Q: The target is the DprA winged helix domain-containing protein from Hydrogenophaga: MLYTKTPQAWSTLPHPDVLGREAHTVILMANGRRSLRELSLLIGSDVTDLAFELCESGYLQPAAPAAQEQLLNE

The starting binder is a nanobody, numbered sequentially: QVQLVESGGGLVQAGGSLRLSCAASGSISSIGIVGWYRQAPGKQREVVATSNRLGDTNYADSVKGRFTISRDNDKNTVDLQMNNLKPEDTADYYCRAWEPGDGFRGTYYWGQGTQVTVSS

Co-folded model of the target and the binder:
């Protein structure tokens, strides 16, 4: 599953103190092209649980199927 | 650390209104995200509404236009005004807060919950 930002997440990006460093970094790197495994590798820790929390809180969402197919073909 | 206590639940007839409050033991200004979640019997917990300290809000489609989340810095509470209640709004309602903290990691806190029952 690939994740992208919600509109609420976009409003928080200029303000890293709102969510704290770890959450802000996960949101920043969730661009619709990265799996949870890739995010964890890039961040240097397992962020699977945090990503699910951010989905529940309305900051992350699954990338649209068409966007995922487009990225895979490129 | 933050402790969260919900209040304002109860029994109400369909079409009625309730206001839930979530009182924080610490300063609400330290909370980055606050939200109301609900769980009906036999169902998965779901997000109802969230707010961040920048004033952004997010609502589940099923409550949009009927529920309003607000932060009250003077009372140190996060409130959920619920209008035009329906029987399907019957659930345990939970307050949840994300506190970013001083370091790299933040922390989520849950309240104990308050019961809302909407009779037809």

A: All structures and binding effects here are computed, not measured, and may be mistaken.

Q: The first binder mutant is Gly32→Pro/Asn52→Asp/Asp56→Leu/Gly106→Phe. Asp56 hydrogen-bonds to target Ser11, while the other three only graze the target. Is it worth keeping?

A: Yes, predicted binding improves greatly, making it the current lead. Pro32 rests on target Leu19, Asp52 hydrogen-bonds to target Tyr59, Leu56 meets target Gln8, and Phe106 lies against target Asp49, Leu50 and Glu53. Filling loosely contacted spots probably helps, though no single edit can be credited.

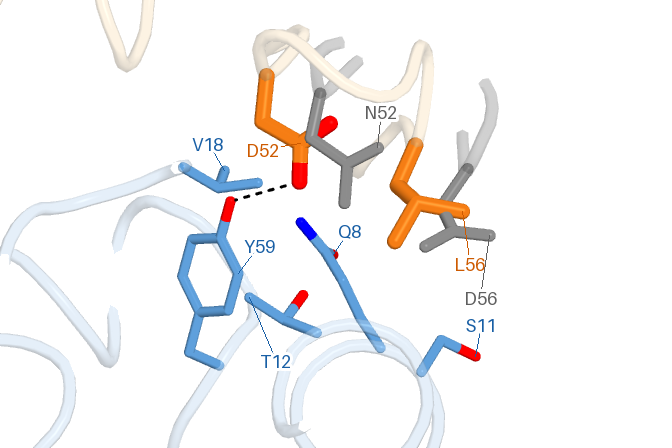
Asn52→Asp/Asp56→Leu near target Gln8, Ser11 and Tyr59, with old side chains gray, new ones orange and target residues blue. The close-ups each come from a single predicted structure, whose polar contacts are dashed; a bond that most other predictions lack is treated as absent in the text.

Q: In CDR2, Arg53 hydrogen-bonds to the backbone of target Asp17. How would Arg53→Lys fare?

A: Likely on par with the current lead, which stays. Lysine trades that bond for packing against target Val18, so the bond seems dispensable.

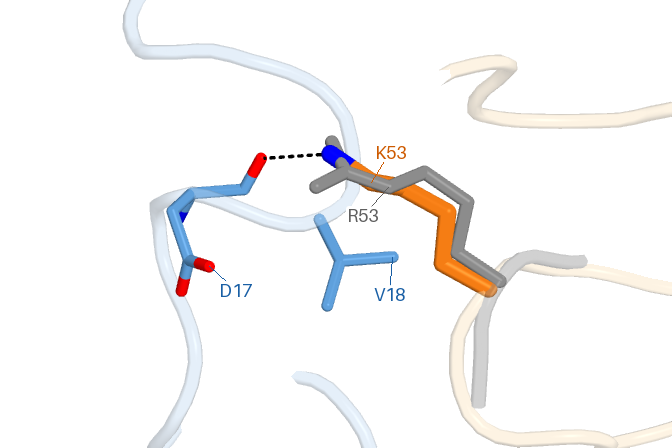
Arg53→Lys beside target Asp17 and Val18.

Q: Take Arg53→His/Leu54→Ser/Gly103→Asn/Phe104→Thr. Besides Arg53's bond, Leu54 touches target His15 and Val18, Gly103 grazes target Glu22, and Phe104 nestles among target Glu22, Val26, Ile43, Ser45, Val47 and Leu50. Is binding lower or higher?

A: Much lower, by prediction, with no reliable placement on the target. Removing Phe104's ring from a largely hydrophobic patch is a plausible cause, but it is not tested alone.

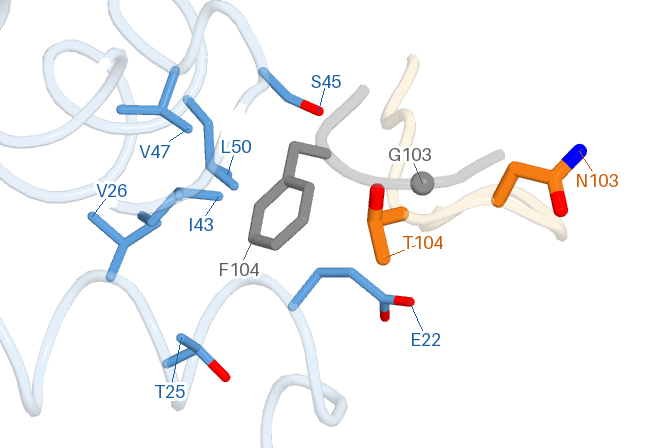
Phe104→Thr/Gly103→Asn overlaid on the earlier pose, near target Glu22, Val26, Ile43 and Leu50.

Q: Asp52 in CDR2 leans on and hydrogen-bonds to target Tyr59. What does Asp52→Lys do to the complex?

A: It is predicted to weaken it severely, leaving no trustworthy pose. A long, positive side chain probably cannot fit where a short one accepts tyrosine's hydrogen bond.

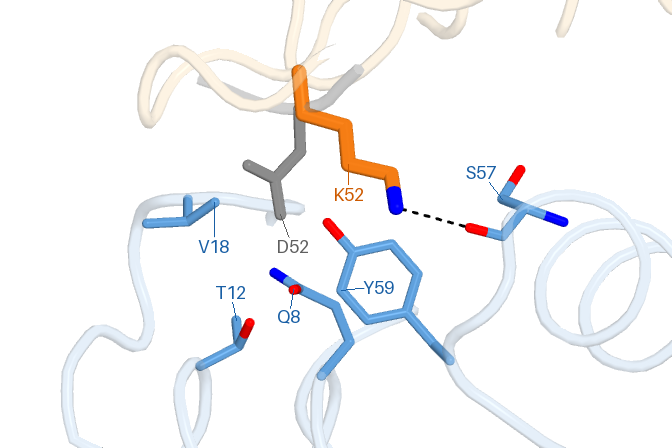
Asp52→Lys near target Val18 and Tyr59.

Q: Ile33 in CDR1 sits against target Leu19, Ser57 and Tyr59. Any penalty from Ile33→Leu?

A: None; it is a large predicted bonus, and this becomes the current lead. Leucine touches the same three residues, so the contacts explain little. Moving the branch point away from the backbone may give a better fit.

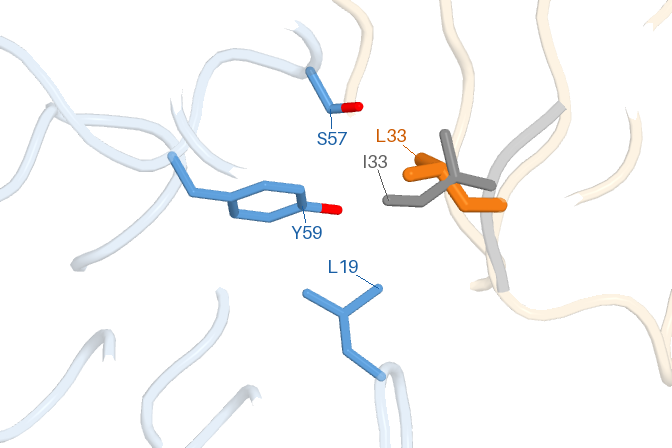
Ile33→Leu against target Leu19, Ser57 and Tyr59.

Q: Now Leu33→Ile/Asn58→Glu/Trp98→Ala/Phe106→Arg. Leu33 and Trp98 touch target Leu19, Asn58 hydrogen-bonds to target Glu56's backbone, and Phe106 covers target Asp49, Leu50 and Glu53. Would this compromise the hold?

A: Yes, probably severely. Arg106 forms a salt bridge with target Glu53, but Glu58 lacks the backbone bond and Ala98 leaves target Leu19. One new charge pair apparently cannot offset these losses and the return to isoleucine.

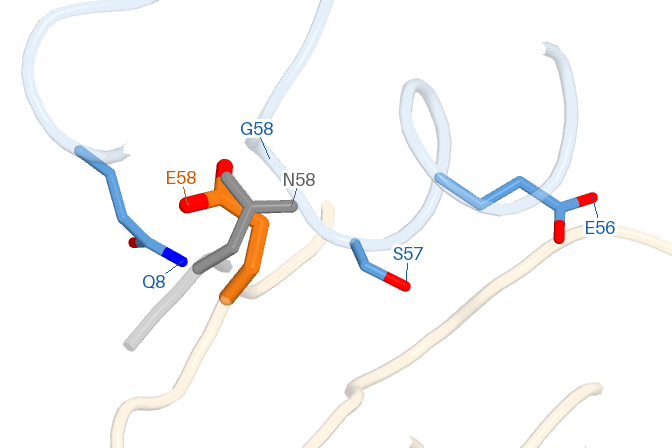
Asn58→Glu near target Glu56, Ser57 and Gly58.

Q: Pro32 rests on target Leu19, Leu56 on target Gln8 and Ser11, and Phe104 in its hydrophobic patch, while Tyr108 brushes target Glu53. Is Pro32→Tyr/Leu56→Arg/Phe104→Leu/Tyr108→Gln worth adopting?

A: No, predicted binding falls steeply and no dependable pose emerges. Leucine may underfill Phe104's site, or tyrosine may crowd Pro32's, but the effects cannot be separated.

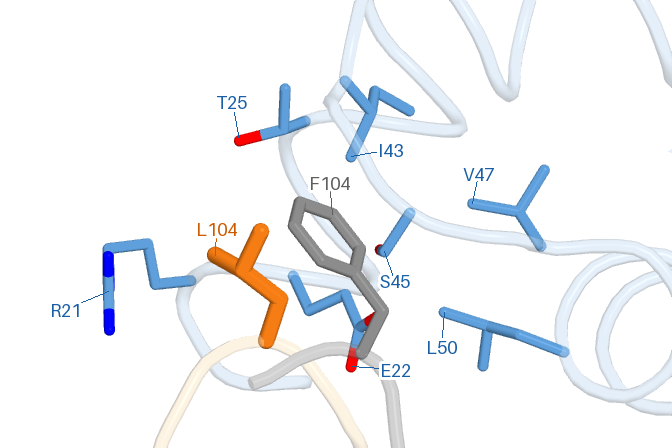
Phe104→Leu near target Glu22, Ile43, Val47 and Leu50.

Q: How would Pro32→Ile/Arg53→Tyr/Arg96→Val/Trp98→Arg fare? Pro32 and Trp98 share target Leu19, Arg53 bonds to target Asp17, and Arg96 forms a salt bridge with target Glu53.

A: Likely far worse than the current lead, and the binding mode is uncertain. Removing a salt bridge and putting a charge beside a leucine could both be costly.

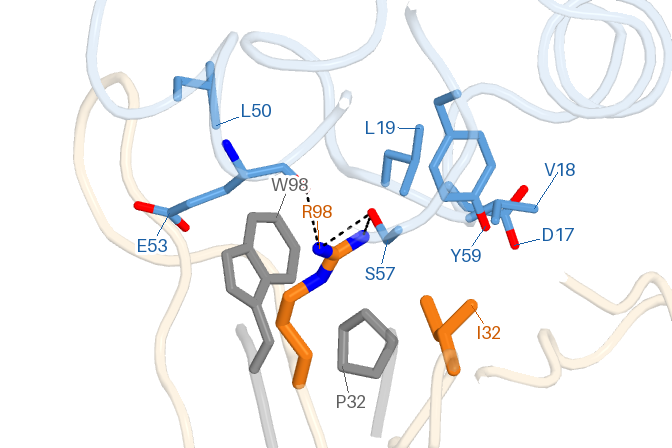
Trp98→Arg/Pro32→Ile around target Val18, Leu19 and Glu53.

Q: Leu54 in CDR2 lies against target His15 and Val18. Is binding lower or higher after Leu54→Glu?

A: Lower, as modelled. Glutamate keeps target Val18 but loses His15, and binder Pro32, Thr50 and Asp52 also shed packing contacts. A carboxylate probably suits this partly nonpolar spot poorly.

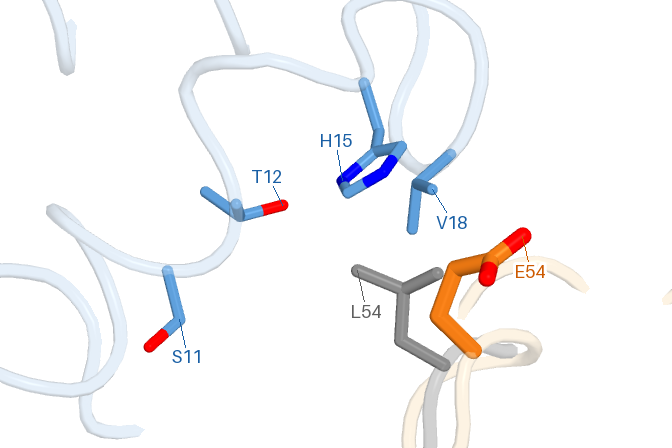
Leu54→Glu near target His15 and Val18.

Q: What does Pro32→Gly/Leu33→Tyr/Asp52→Asn/Gly103→Ser do? The first three residues together cover target Val18, Leu19, Ser57 and Tyr59; Gly103 skims target Glu22.

A: It greatly weakens the predicted complex, which has no convincing arrangement. Given how sensitive position 33 is to shape, tyrosine may be too bulky, though the other edits could contribute.

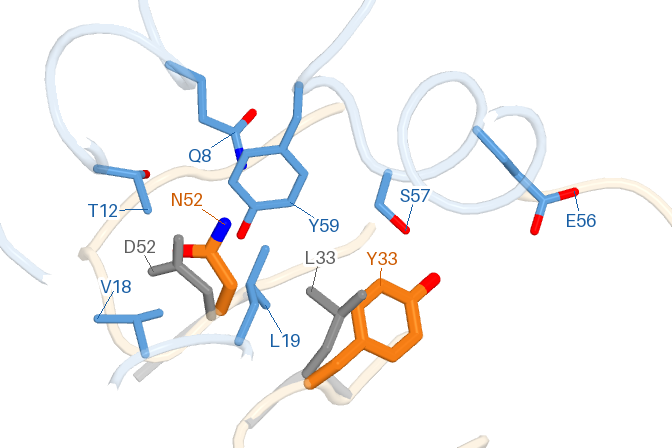
Leu33→Tyr/Asp52→Asn overlaid on the earlier pose, near target Leu19, Ser57 and Tyr59.

Q: Arg96 in CDR3 pairs with target Glu53. Any penalty from Arg96→Val alone?

A: Yes, a heavy predicted penalty, with no credible pose. Valine has neither the reach nor the charge for this acidic helix, suggesting that the salt bridge is an anchor.

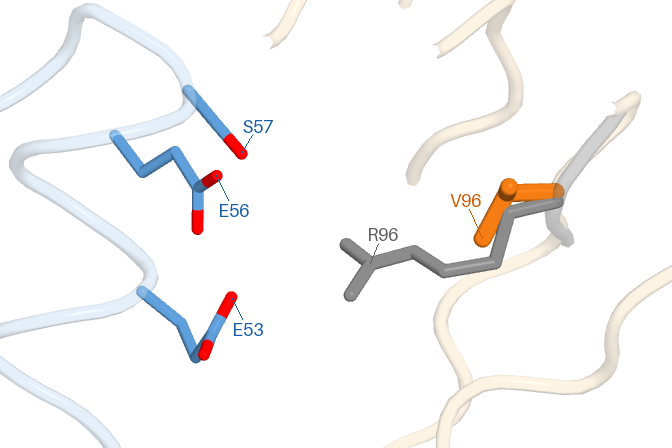
Arg96→Val near target Glu53, Glu56 and Ser57.

Q: Phe106, also in CDR3, spans target Asp49, Leu50 and Glu53. Would Phe106→Arg alone compromise the hold?

A: Yes, it likely would. Arginine gives up that packing and hydrogen-bonds to target Leu19's backbone instead. Despite the nearby acids, covering the helix with a ring seems more valuable than adding charge.

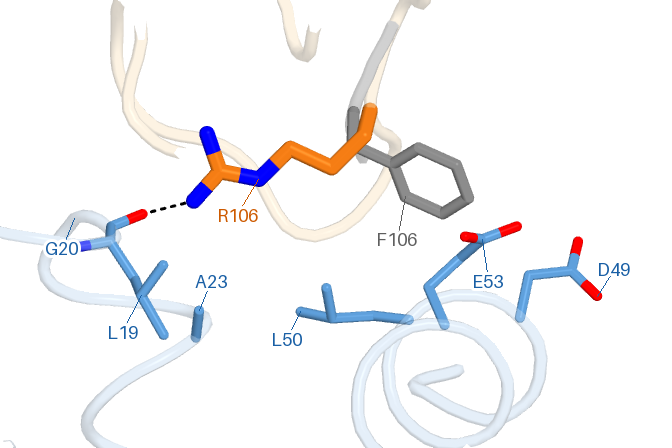
Phe106→Arg near target Leu19, Asp49, Leu50 and Glu53.

Q: Returning to Leu54, on target His15 and Val18, is Leu54→Ile worth keeping?

A: Not especially; predicted binding barely changes, and the current lead stands. Isoleucine keeps both contacts, so hydrophobic character seems to matter more here than branching.

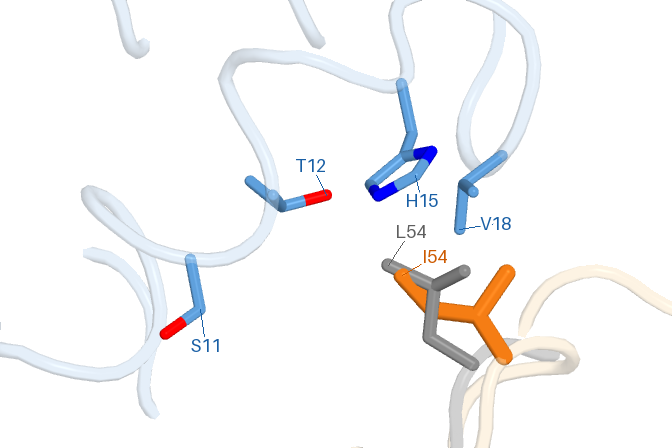
Leu54→Ile against target His15 and Val18.

Q: Thr50, Asp52 and Arg53 hydrogen-bond to target Ser57, Tyr59 and Asp17 respectively, and Gly103 grazes target Glu22. How would Thr50→Asp/Asp52→Gly/Arg53→Tyr/Gly103→Leu fare?

A: Likely far worse, with no well-defined docking. Replacing three hydrogen-bonding CDR2 residues at once may unseat that loop.

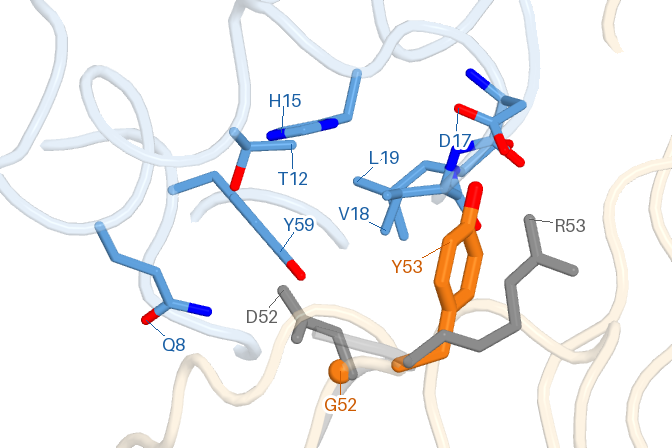
Arg53→Tyr/Asp52→Gly overlaid on the earlier pose, near target Asp17, Val18 and Tyr59.

Q: Consider Arg53→Lys/Leu54→Phe/Pro100→Val/Phe104→His. Arg53 and Leu54 contact the target's His15–Val18 loop, Pro100 brushes target Leu19, and Phe104 occupies its patch. Is binding lower or higher?

A: Far lower in the prediction, which settles on no reliable pose. Lys53 is tolerated alone, so suspicion falls on the others, perhaps especially polar histidine in a hydrophobic site.

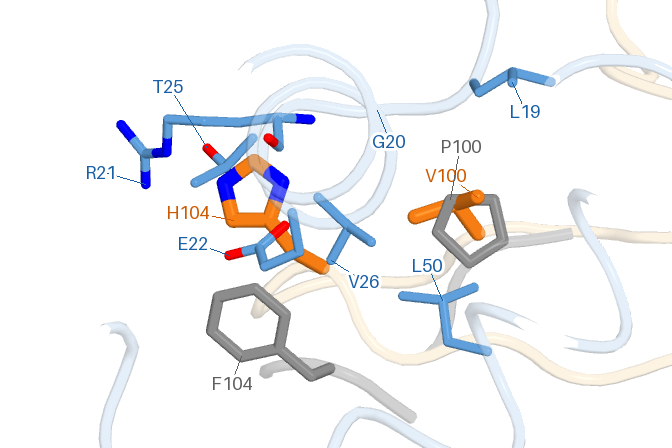
Phe104→His/Pro100→Val overlaid on the earlier pose, near target Leu19, Glu22, Val26 and Leu50.

Q: Asp52 bonds to target Tyr59, Asn58 bonds to target Glu56's backbone, Trp98 touches target Leu19, and Gly103 skims target Glu22. What does Asp52→Asn/Asn58→Tyr/Trp98→Ala/Gly103→Tyr do?

A: It sharply weakens the modelled complex. Asn52 keeps its hydrogen bond and Tyr103 reaches target Ser45, but Tyr58 lacks the backbone bond and Ala98 has no steady contact. Framework Tyr37 also loses its bond to target Glu56. The losses probably outweigh the added contact.

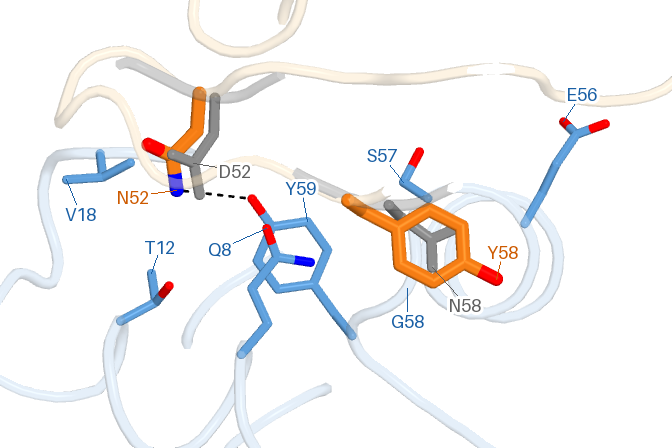
Asn58→Tyr/Asp52→Asn near target Val18, Glu56 and Tyr59.

Q: Any penalty from Pro32→Gly/Leu33→Ile/Leu56→Ile/Gly103→Tyr? Pro32 and Leu33 meet target Leu19, Leu56 meets target Gln8 and Ser11, and Gly103 grazes target Glu22.

A: Yes, a large one is predicted. Tyr103 makes a backbone hydrogen bond with target Glu22, but Gly32 leaves target Leu19 and Ile56 loses target Ser11. Ile33 keeps its partners, yet undoes an earlier gain, which may explain much of the drop.

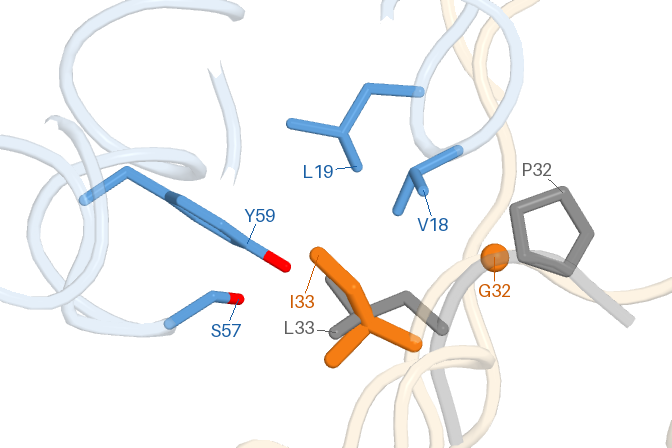
Leu33→Ile/Pro32→Gly near target Val18, Leu19, Ser57 and Tyr59.

Q: Which design is best overall?

A: The one carrying Gly32→Pro/Ile33→Leu/Asn52→Asp/Asp56→Leu/Gly106→Phe, predicted to bind far better than the start, with a confidently modelled interface: QVQLVESGGGLVQAGGSLRLSCAASGSISSIPLVGWYRQAPGKQREVVATSDRLGLTNYADSVKGRFTISRDNDKNTVDLQMNNLKPEDTADYYCRAWEPGDGFRFTYYWGQGTQVTVSS

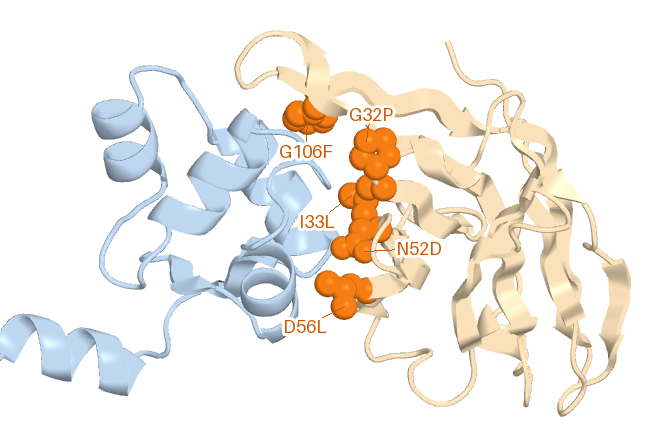
The whole final complex, with the target pale blue, the binder pale orange and side chains that differ from the start as orange spheres.

Q: What does this target want from a binder?

A: The predictions favor well-fitted hydrophobic side chains supported by a few polar anchors. Single edits support Leu33 against target Leu19, Ser57 and Tyr59, short Asp52 bonding to target Tyr59, Arg96 pairing with target Glu53, and Phe106 over target Leu50. Position 54 takes leucine or isoleucine, and position 53 arginine or lysine.

The predictions also favor keeping Phe104 in its hydrophobic patch, Pro32 and Trp98 on target Leu19, and the bonds from Thr50 and Asn58 to the target's backbone, though these change only alongside other edits.

They disfavor isoleucine at 33, lysine at 52, glutamate at 54, valine at 96 and arginine at 106. Even on this acidic target, positive charge appears to help only where it is well placed.